# Sequence changes in a minibinder against a CBS domain-containing protein

The target is a CBS domain-containing protein from Streptomycetaceae.

Target sequence: MTTDVVTVEPYTSLTAVAACMREADVGCVLVISDDALHGLVTDRDIAVRVIAEGLIAGSITALEAASGDLVTVTPDTSLCEASTLMRDHALRRLPVVDEGRIVGLLSLGDIASTPHAQEVLIALNNAPANH

Starting binder sequence: SAEVKEFIEDDDGIYAFLEYGPRKSKIYMRFVRNEDGSAEIISVFLLTENGSKRLTRKEYPDVWRALHEAAEEILKQL

Backbone model:
Amino acid sequence: MTTDVVTVEPYTSLTAVAACMREADVGCVLVISDDALHGLVTDRDIAVRVIAEGLIAGSITALEAASGDLVTVTPDTSLCEASTLMRDHALRRLPVVDEGRIVGLLSLGDIASTPHAQEVLIALNNAPANH
Amino acid sequence: SAEVKEFIEDDDGIYAFLEYGPRKSKIYMRFVRNEDGSAEIISVFLLTENGSKRLTRKEYPDVWRALHEAAEEILKQL
Repeated sequence: MTTDVVTVEPYTSLTAVAACMREADVGCVLVISDDALHGLVTDRDIAVRVIAEGLIAGSITALEAASGDLVTVTPDTSLCEASTLMRDHALRRLPVVDEGRIVGLLSLGDIASTPHAQEVLIALNNAPANH
Repeated sequence: SAEVKEFIEDDDGIYAFLEYGPRKSKIYMRFVRNEDGSAEIISVFLLTENGSKRLTRKEYPDVWRALHEAAEEILKQL
């Protein structure tokens, strides 16, 4: 689990978001306001849903590009349960929230040693692009 | 019954955080000033504890009307 997560404000332009990704060498940022998680933006979101559709990144905000229907876990969530959530929702990352605050980000790589990692990968390869 | 809590003006528009209705639902909107001086809302989101929901004008016309009035009031302060 990565506790050094990159966050942005809802109004941050996608140009600035991409710059943050480059500077921090991350593929994902969290959209946070008042310590509450409102969305998640990936480099895939920018490439596939914005740039590939001919939209101008500087005219779109982080919240406008984000997935707001989030699946999250807590620090007490087992790796097995987290694997099931990734599989069922075809997600590669799960924000970790404790008492309404973001405390980390759980990735597919973090669960790679679990018995279910291959099933999650198969589900991700068969799913349409998501957030 | 939209209450403006905060707004920020930038080159690509005005961003406002509001509370709406008796539940004081947290709303984020982005709008621009048209050439004729009127407000044009670009996007509206309900902010929840662990997410957000885009609110379209078609599904939430009363919310959008209240937000348009709030956006016009913000423009008078600018």

All structures and mutation effects described here are computed predictions, not measurements.

## Trial 1: Y15H

Assuming the starting binder acquires Y15H, the complex is predicted to be far more stable, and this variant becomes the running best. On the binder's second strand, Y15 rests against target Y11 and T61, whereas H15 keeps only the contact with Y11. The contacts alone do not explain the gain, although the smaller ring may fit more comfortably beside the target tyrosine.

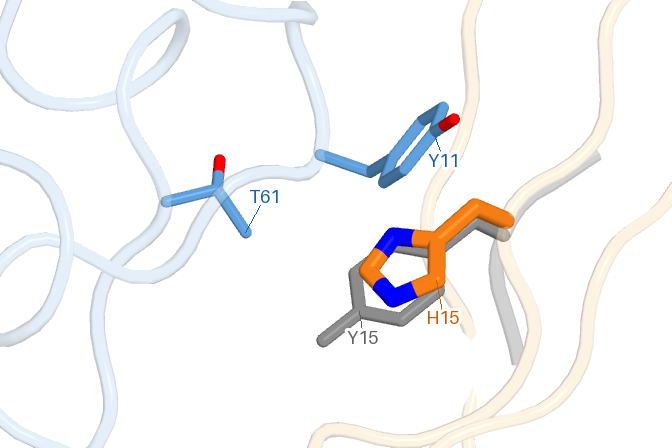
Binder mutation Y15H, with the old side chain in gray, the new one in orange, and target Y11 and T61 in blue. The close-ups each come from a single predicted structure, whose polar contacts are dashed; only those that persist from model to model count as bonds in the text.

## Trial 2: F17V

Against the running best, F17V is predicted to make a far poorer binder, so F17 stays. Its ring projects from the second strand onto target P10 and Y11. With valine, the binder cannot be placed reliably on the target. A short, branched side chain probably cannot replace the broad face that phenylalanine offers to these two rings.

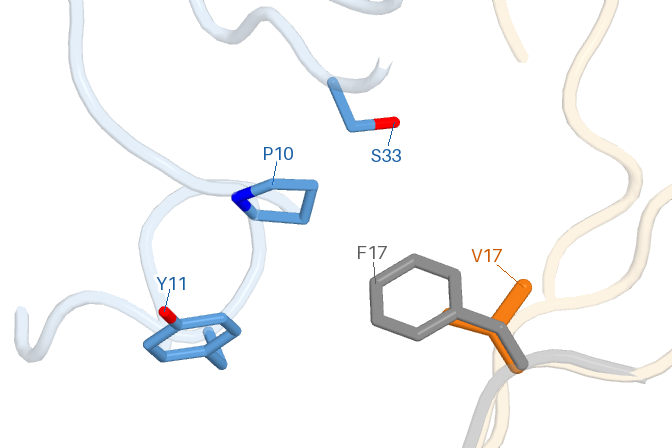
Binder mutation F17V with target P10, Y11 and S33.

## Trial 3: I8L, D12E and N50L

According to the prediction, I8L, D12E and N50L together likely have little effect on binding, and none is kept. On the binder's first strand, L8 meets target Y11 as isoleucine does. Loop residue 12 remains acidic and only grazes the target. In another loop, L50 turns the glancing contacts of N50 into packing against target L37, L70 and T72, yet the combination brings no net benefit.

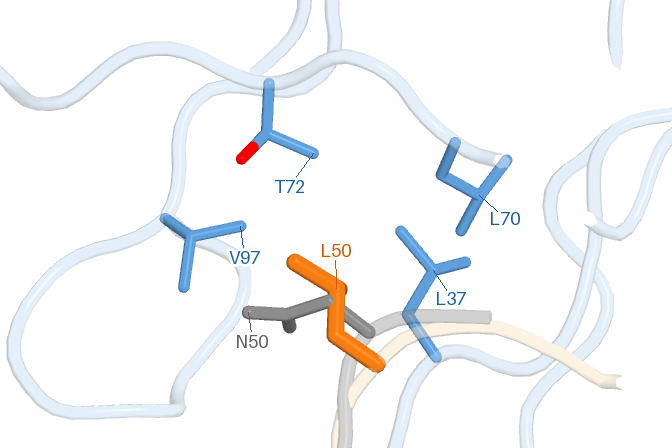
Binder mutation N50L with target L37, L70, T72 and V97.

## Trial 4: E49P

E49P is predicted to disfavor complex formation and is set aside. Binder loop residue E49 brushes target A36, L37 and G100, and proline retains the first two of these contacts. So small a change explains little. Proline restricts the backbone and lacks an amide hydrogen, so it may strain a loop whose neighboring residues hydrogen-bond to the target.

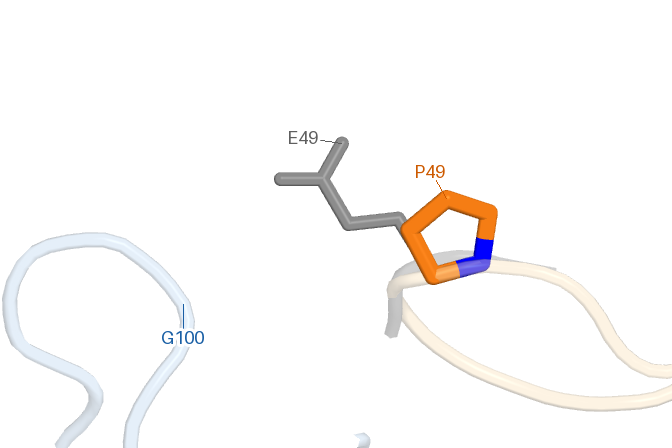
Binder mutation E49P with target G100.

## Trial 5: D12N

Should the binder carry D12N, its affinity is expected to rise, and the mutation joins Y15H in the running best. From its loop, D12 only skims target S13, G58 and S59. N12 hydrogen-bonds to the backbone of G58 and settles against S59. Asparagine is close to aspartate in size but is neutral and can donate a hydrogen bond, which plausibly suits this stretch of target backbone.

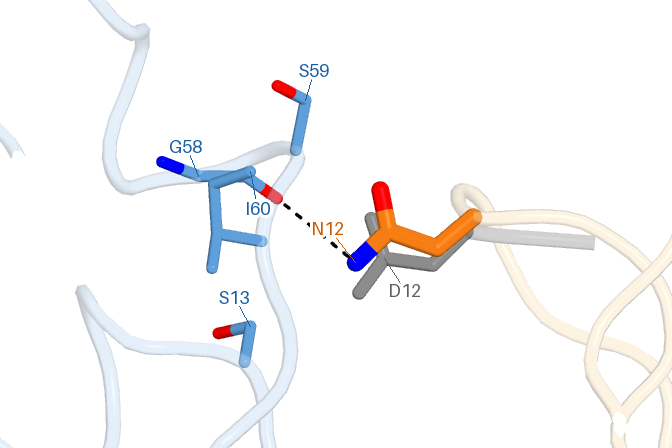
Binder mutation D12N with target S13, G58, S59 and I60.

## Trial 6: I8Y, Y28M and E49I

With I8Y, Y28M and E49I, the complex is predicted to be much less stable, and all three are dropped. Binder Y8 still meets target Y11, and binder I49 stays peripheral. On the third strand, M28 keeps the contacts of Y28 with target P10 and L63 and adds Y11. Elsewhere, binder F17 loses target P10, while binder L47 gains target L63. Rearranged packing around P10 and Y11 may be responsible, but no single mutation can be blamed.

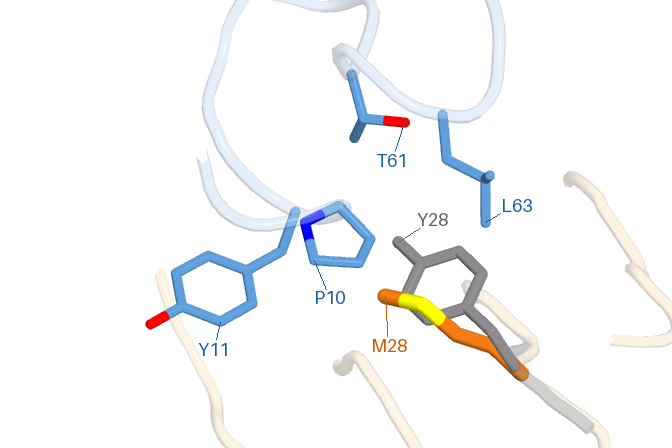
Binder mutation Y28M with target P10, Y11, T61 and L63.

## Trial 7: F45V, L47V and T48I

Compared with the running best, F45V, L47V and T48I are predicted to give a much poorer binder and are not retained. On the binder's fourth strand, F45 covers target L63 and E64, but V45 reaches only L63. V47 still meets target H38. The backbone hydrogen bonds from binder residues 48 and 51 to H38 disappear, and binder Y28 shifts from target P10 toward T61 and E64. The cost may therefore be spread over several sites.

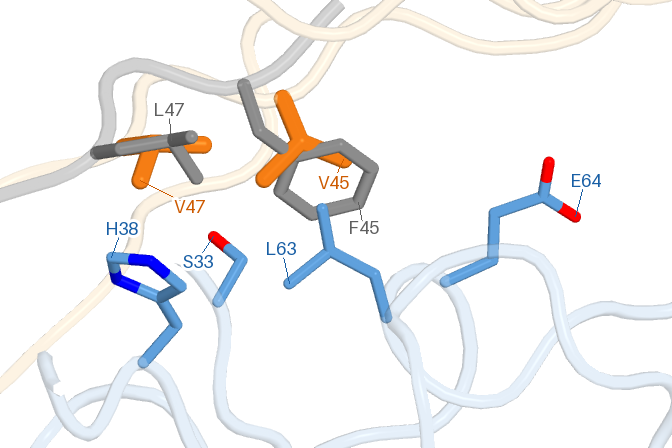
Binder mutations L47V and F45V with target S33, H38, L63 and E64.

## Trial 8: F45Q

As modelled, F45Q likely diminishes binding sharply, so F45 stays. Like valine, glutamine keeps target L63 but loses E64. Binder Y28 again leaves target P10, and a new contact between binder L47 and target L63 does not compensate. This single mutation suggests that the phenyl ring matters in its own right, perhaps by covering both the leucine and the nonpolar stem of the glutamate.

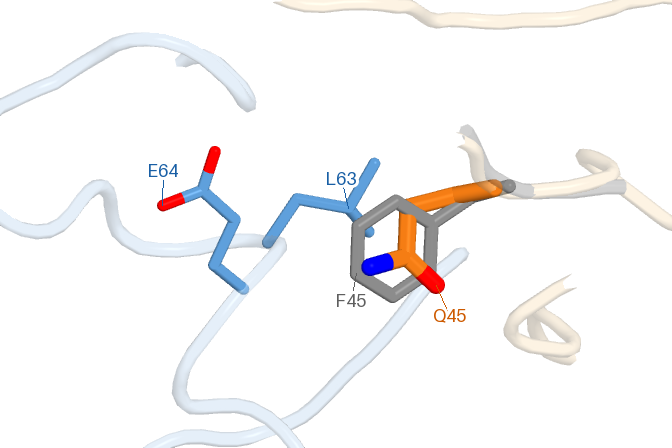
Binder mutation F45Q with target L63 and E64.

## Trial 9: T48K

T48K is predicted to leave complex formation essentially unaffected, and the running best stands. This binder loop position hydrogen-bonds to target H38 through its backbone, with either threonine or lysine. That probably explains why such a different side chain is tolerated.

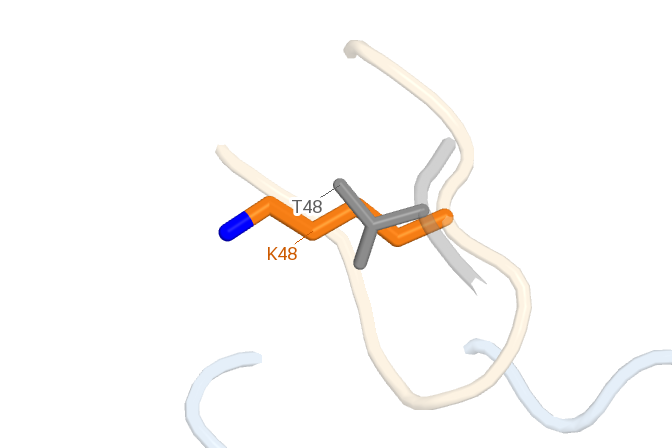
Binder mutation T48K, with no target residue near enough to be drawn.

## Trial 10: S52N

If the binder carries S52N, its affinity is expected to fall, so serine is kept. On the fifth strand, S52 pairs backbone to backbone with target H38 and G68, while its hydroxyl also bonds to the H38 backbone. N52 keeps a side-chain bond there and adds contacts with target S67 and L63, but loses the backbone pairing and packing with H38. Binder Y28 also loses target P10. The longer side chain may push the paired backbones apart.

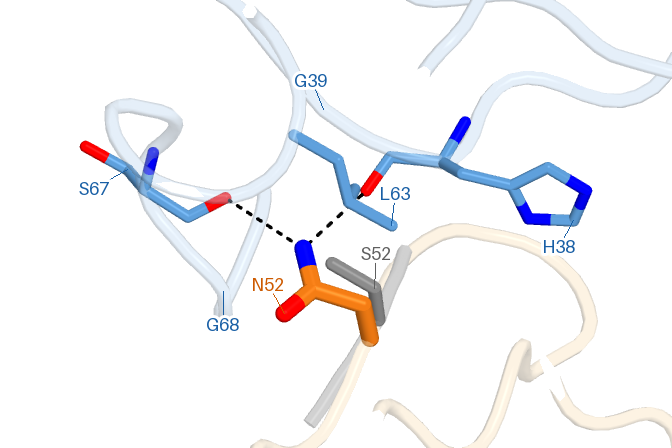
Binder mutation S52N with target H38, G39, L63, S67 and G68.

## Trial 11: F17H, L47V and E49D

Assuming the binder acquires F17H, L47V and E49D, the modelled complex is less stable, and the set is discarded. Binder H17 loses target P10 and only brushes Y11 and D34. V47 loosens its hold on target H38, and D49 makes no lasting contact. Binder Y28 trades target P10 for Y11, S33 and H38, while binder residues 48 and 51 each lose a backbone hydrogen bond. Weaker packing and a looser loop could both contribute.

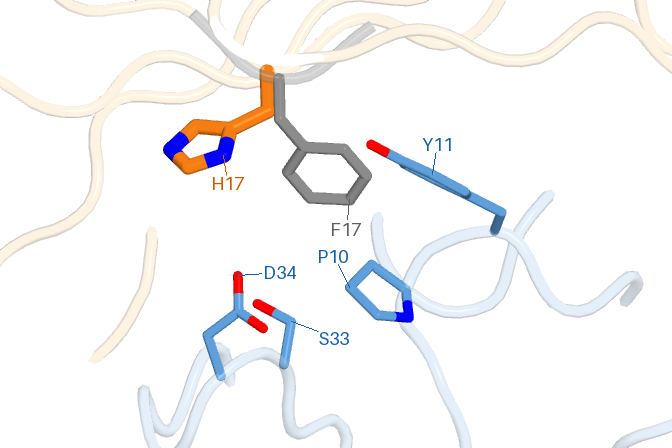
Binder mutation F17H with target P10, Y11, S33 and D34.

## Trial 12: Y28W, S43K and S52T

Against the running best, Y28W, S43K and S52T are predicted to yield a far poorer binder, and none is carried forward. Beforehand, binder Y28 lies against target P10 and L63, S43 on the fourth strand hydrogen-bonds to target E64, and S52 sits close against target H38. The variant has no dependable binding geometry, so its contacts are unknown. All three side chains grow, making crowding a possible cause.

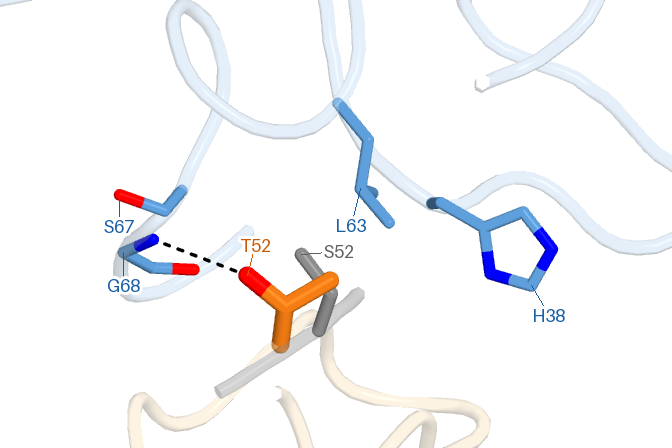
Binder mutation S52T with target H38, L63, S67 and G68.

## Trial 13: N12D, F17L and S43A

The prediction indicates that N12D, F17L and S43A likely diminish binding greatly, so the running best is unchanged. Again the binder's placement is uncertain. N12D reverses a favorable mutation, F17L removes the ring facing target P10 and Y11, and S43A removes the hydroxyl that bonds to target E64. Each could be costly, but their shares cannot be separated.

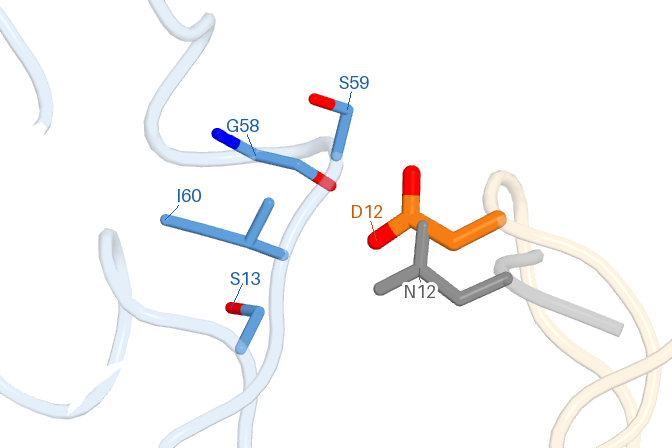
Binder mutation N12D with target S13, G58, S59 and I60.

## Trial 14: E6K, T48K and N50I

Together, E6K, T48K and N50I are predicted to favor complex formation, and all three enter the running best. Binder residue 6, on the first strand, has no persistent target contact before or after. K48 preserves the backbone bond to target H38, and I50, like N50, only grazes target L37, L70, T72 and V97.

These contacts do not account for the improvement. Isoleucine may suit the largely nonpolar patch, or the added positive charge may help at a distance. T48K alone is neutral in trial 9, which points to the other two mutations or to the combination.

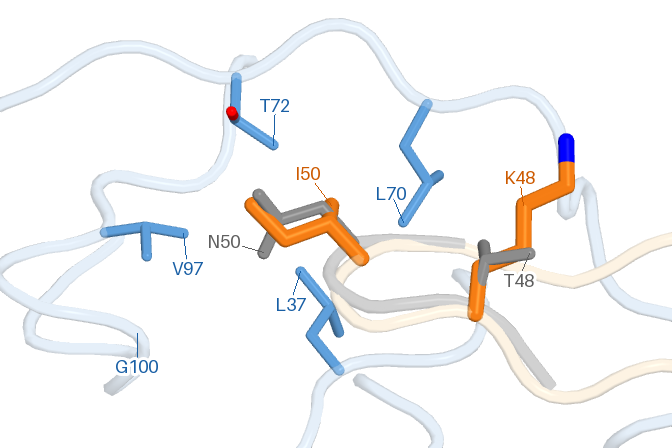
Binder mutations N50I and T48K with target L37, L70, T72, V97 and G100.

## Trial 15: E69D

Should the binder carry E69D, its predicted affinity holds about steady, and the mutation is not adopted. Position 69 lies in the binder's helix, where neither side chain consistently reaches the target. Shortening it while preserving its charge presumably leaves the interface undisturbed.

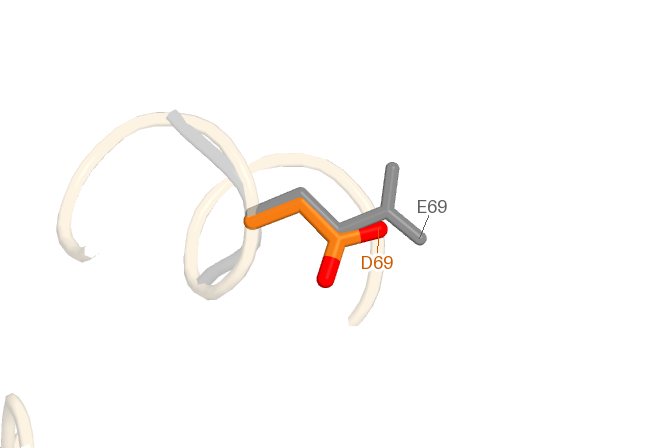
Binder mutation E69D, with no target residue close enough to show.

## Trial 16: R54K

With R54K, the complex is predicted to be about as stable as before, and R54 remains. On the binder's fifth strand, arginine hydrogen-bonds to the backbone of target E64, whereas lysine finds no regular partner. The bond appears to contribute little, perhaps because water can replace it.

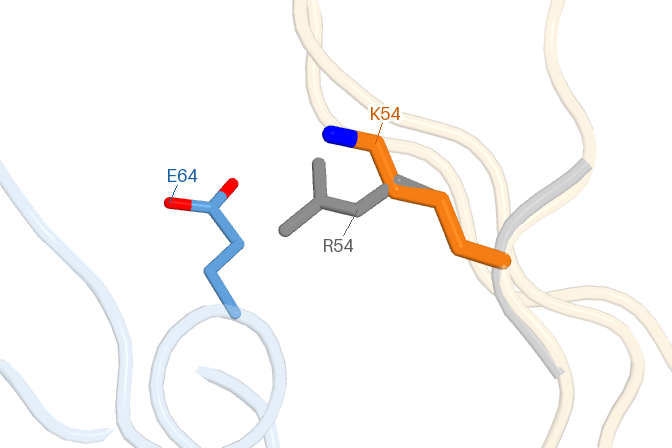
Binder mutation R54K with target E64.

## The final design and what the target wants

The best design overall comes from trial 14 and carries E6K, D12N, Y15H, T48K and N50I. It is predicted to bind far better than the starting binder, with a confidently modelled interface.

Final binder sequence: SAEVKKFIEDDNGIHAFLEYGPRKSKIYMRFVRNEDGSAEIISVFLLKEIGSKRLTRKEYPDVWRALHEAAEEILKQL

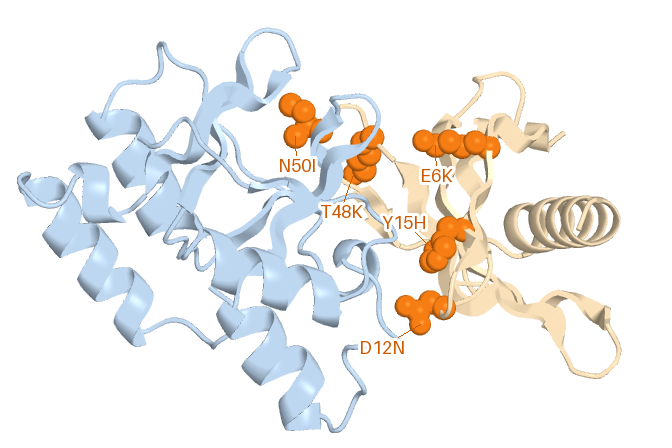
The final complex, with the target in pale blue, the binder in pale orange, and side chains that differ from the start as orange spheres.

The predictions favor phenylalanine at binder position 17, against target P10 and Y11, and at position 45, against target L63 and E64. Binder Y28 bridges these patches, and every variant seen to lose its tyrosine contact with P10 fares worse, although position 28 is never mutated alone. Histidine is strongly preferred to tyrosine at binder position 15, and asparagine is preferred to aspartate at 12, beside the backbone of target G58.

A small serine is favored at binder position 52, which joins residues 48 and 51 in backbone hydrogen bonding to target L37, H38 and G68. The best design also holds target E64 through a salt bridge from binder R30 and a hydrogen bond from binder S43, neither tested in isolation. Binder K6, K48 and I50 are favored as a group, while positions 54 and 69 tolerate conservative changes.

The predictions argue against giving up either phenyl ring, enlarging binder residue 52, or placing proline at binder position 49. Added contacts are no guarantee of improvement when the existing ring packing or backbone pairing is lost.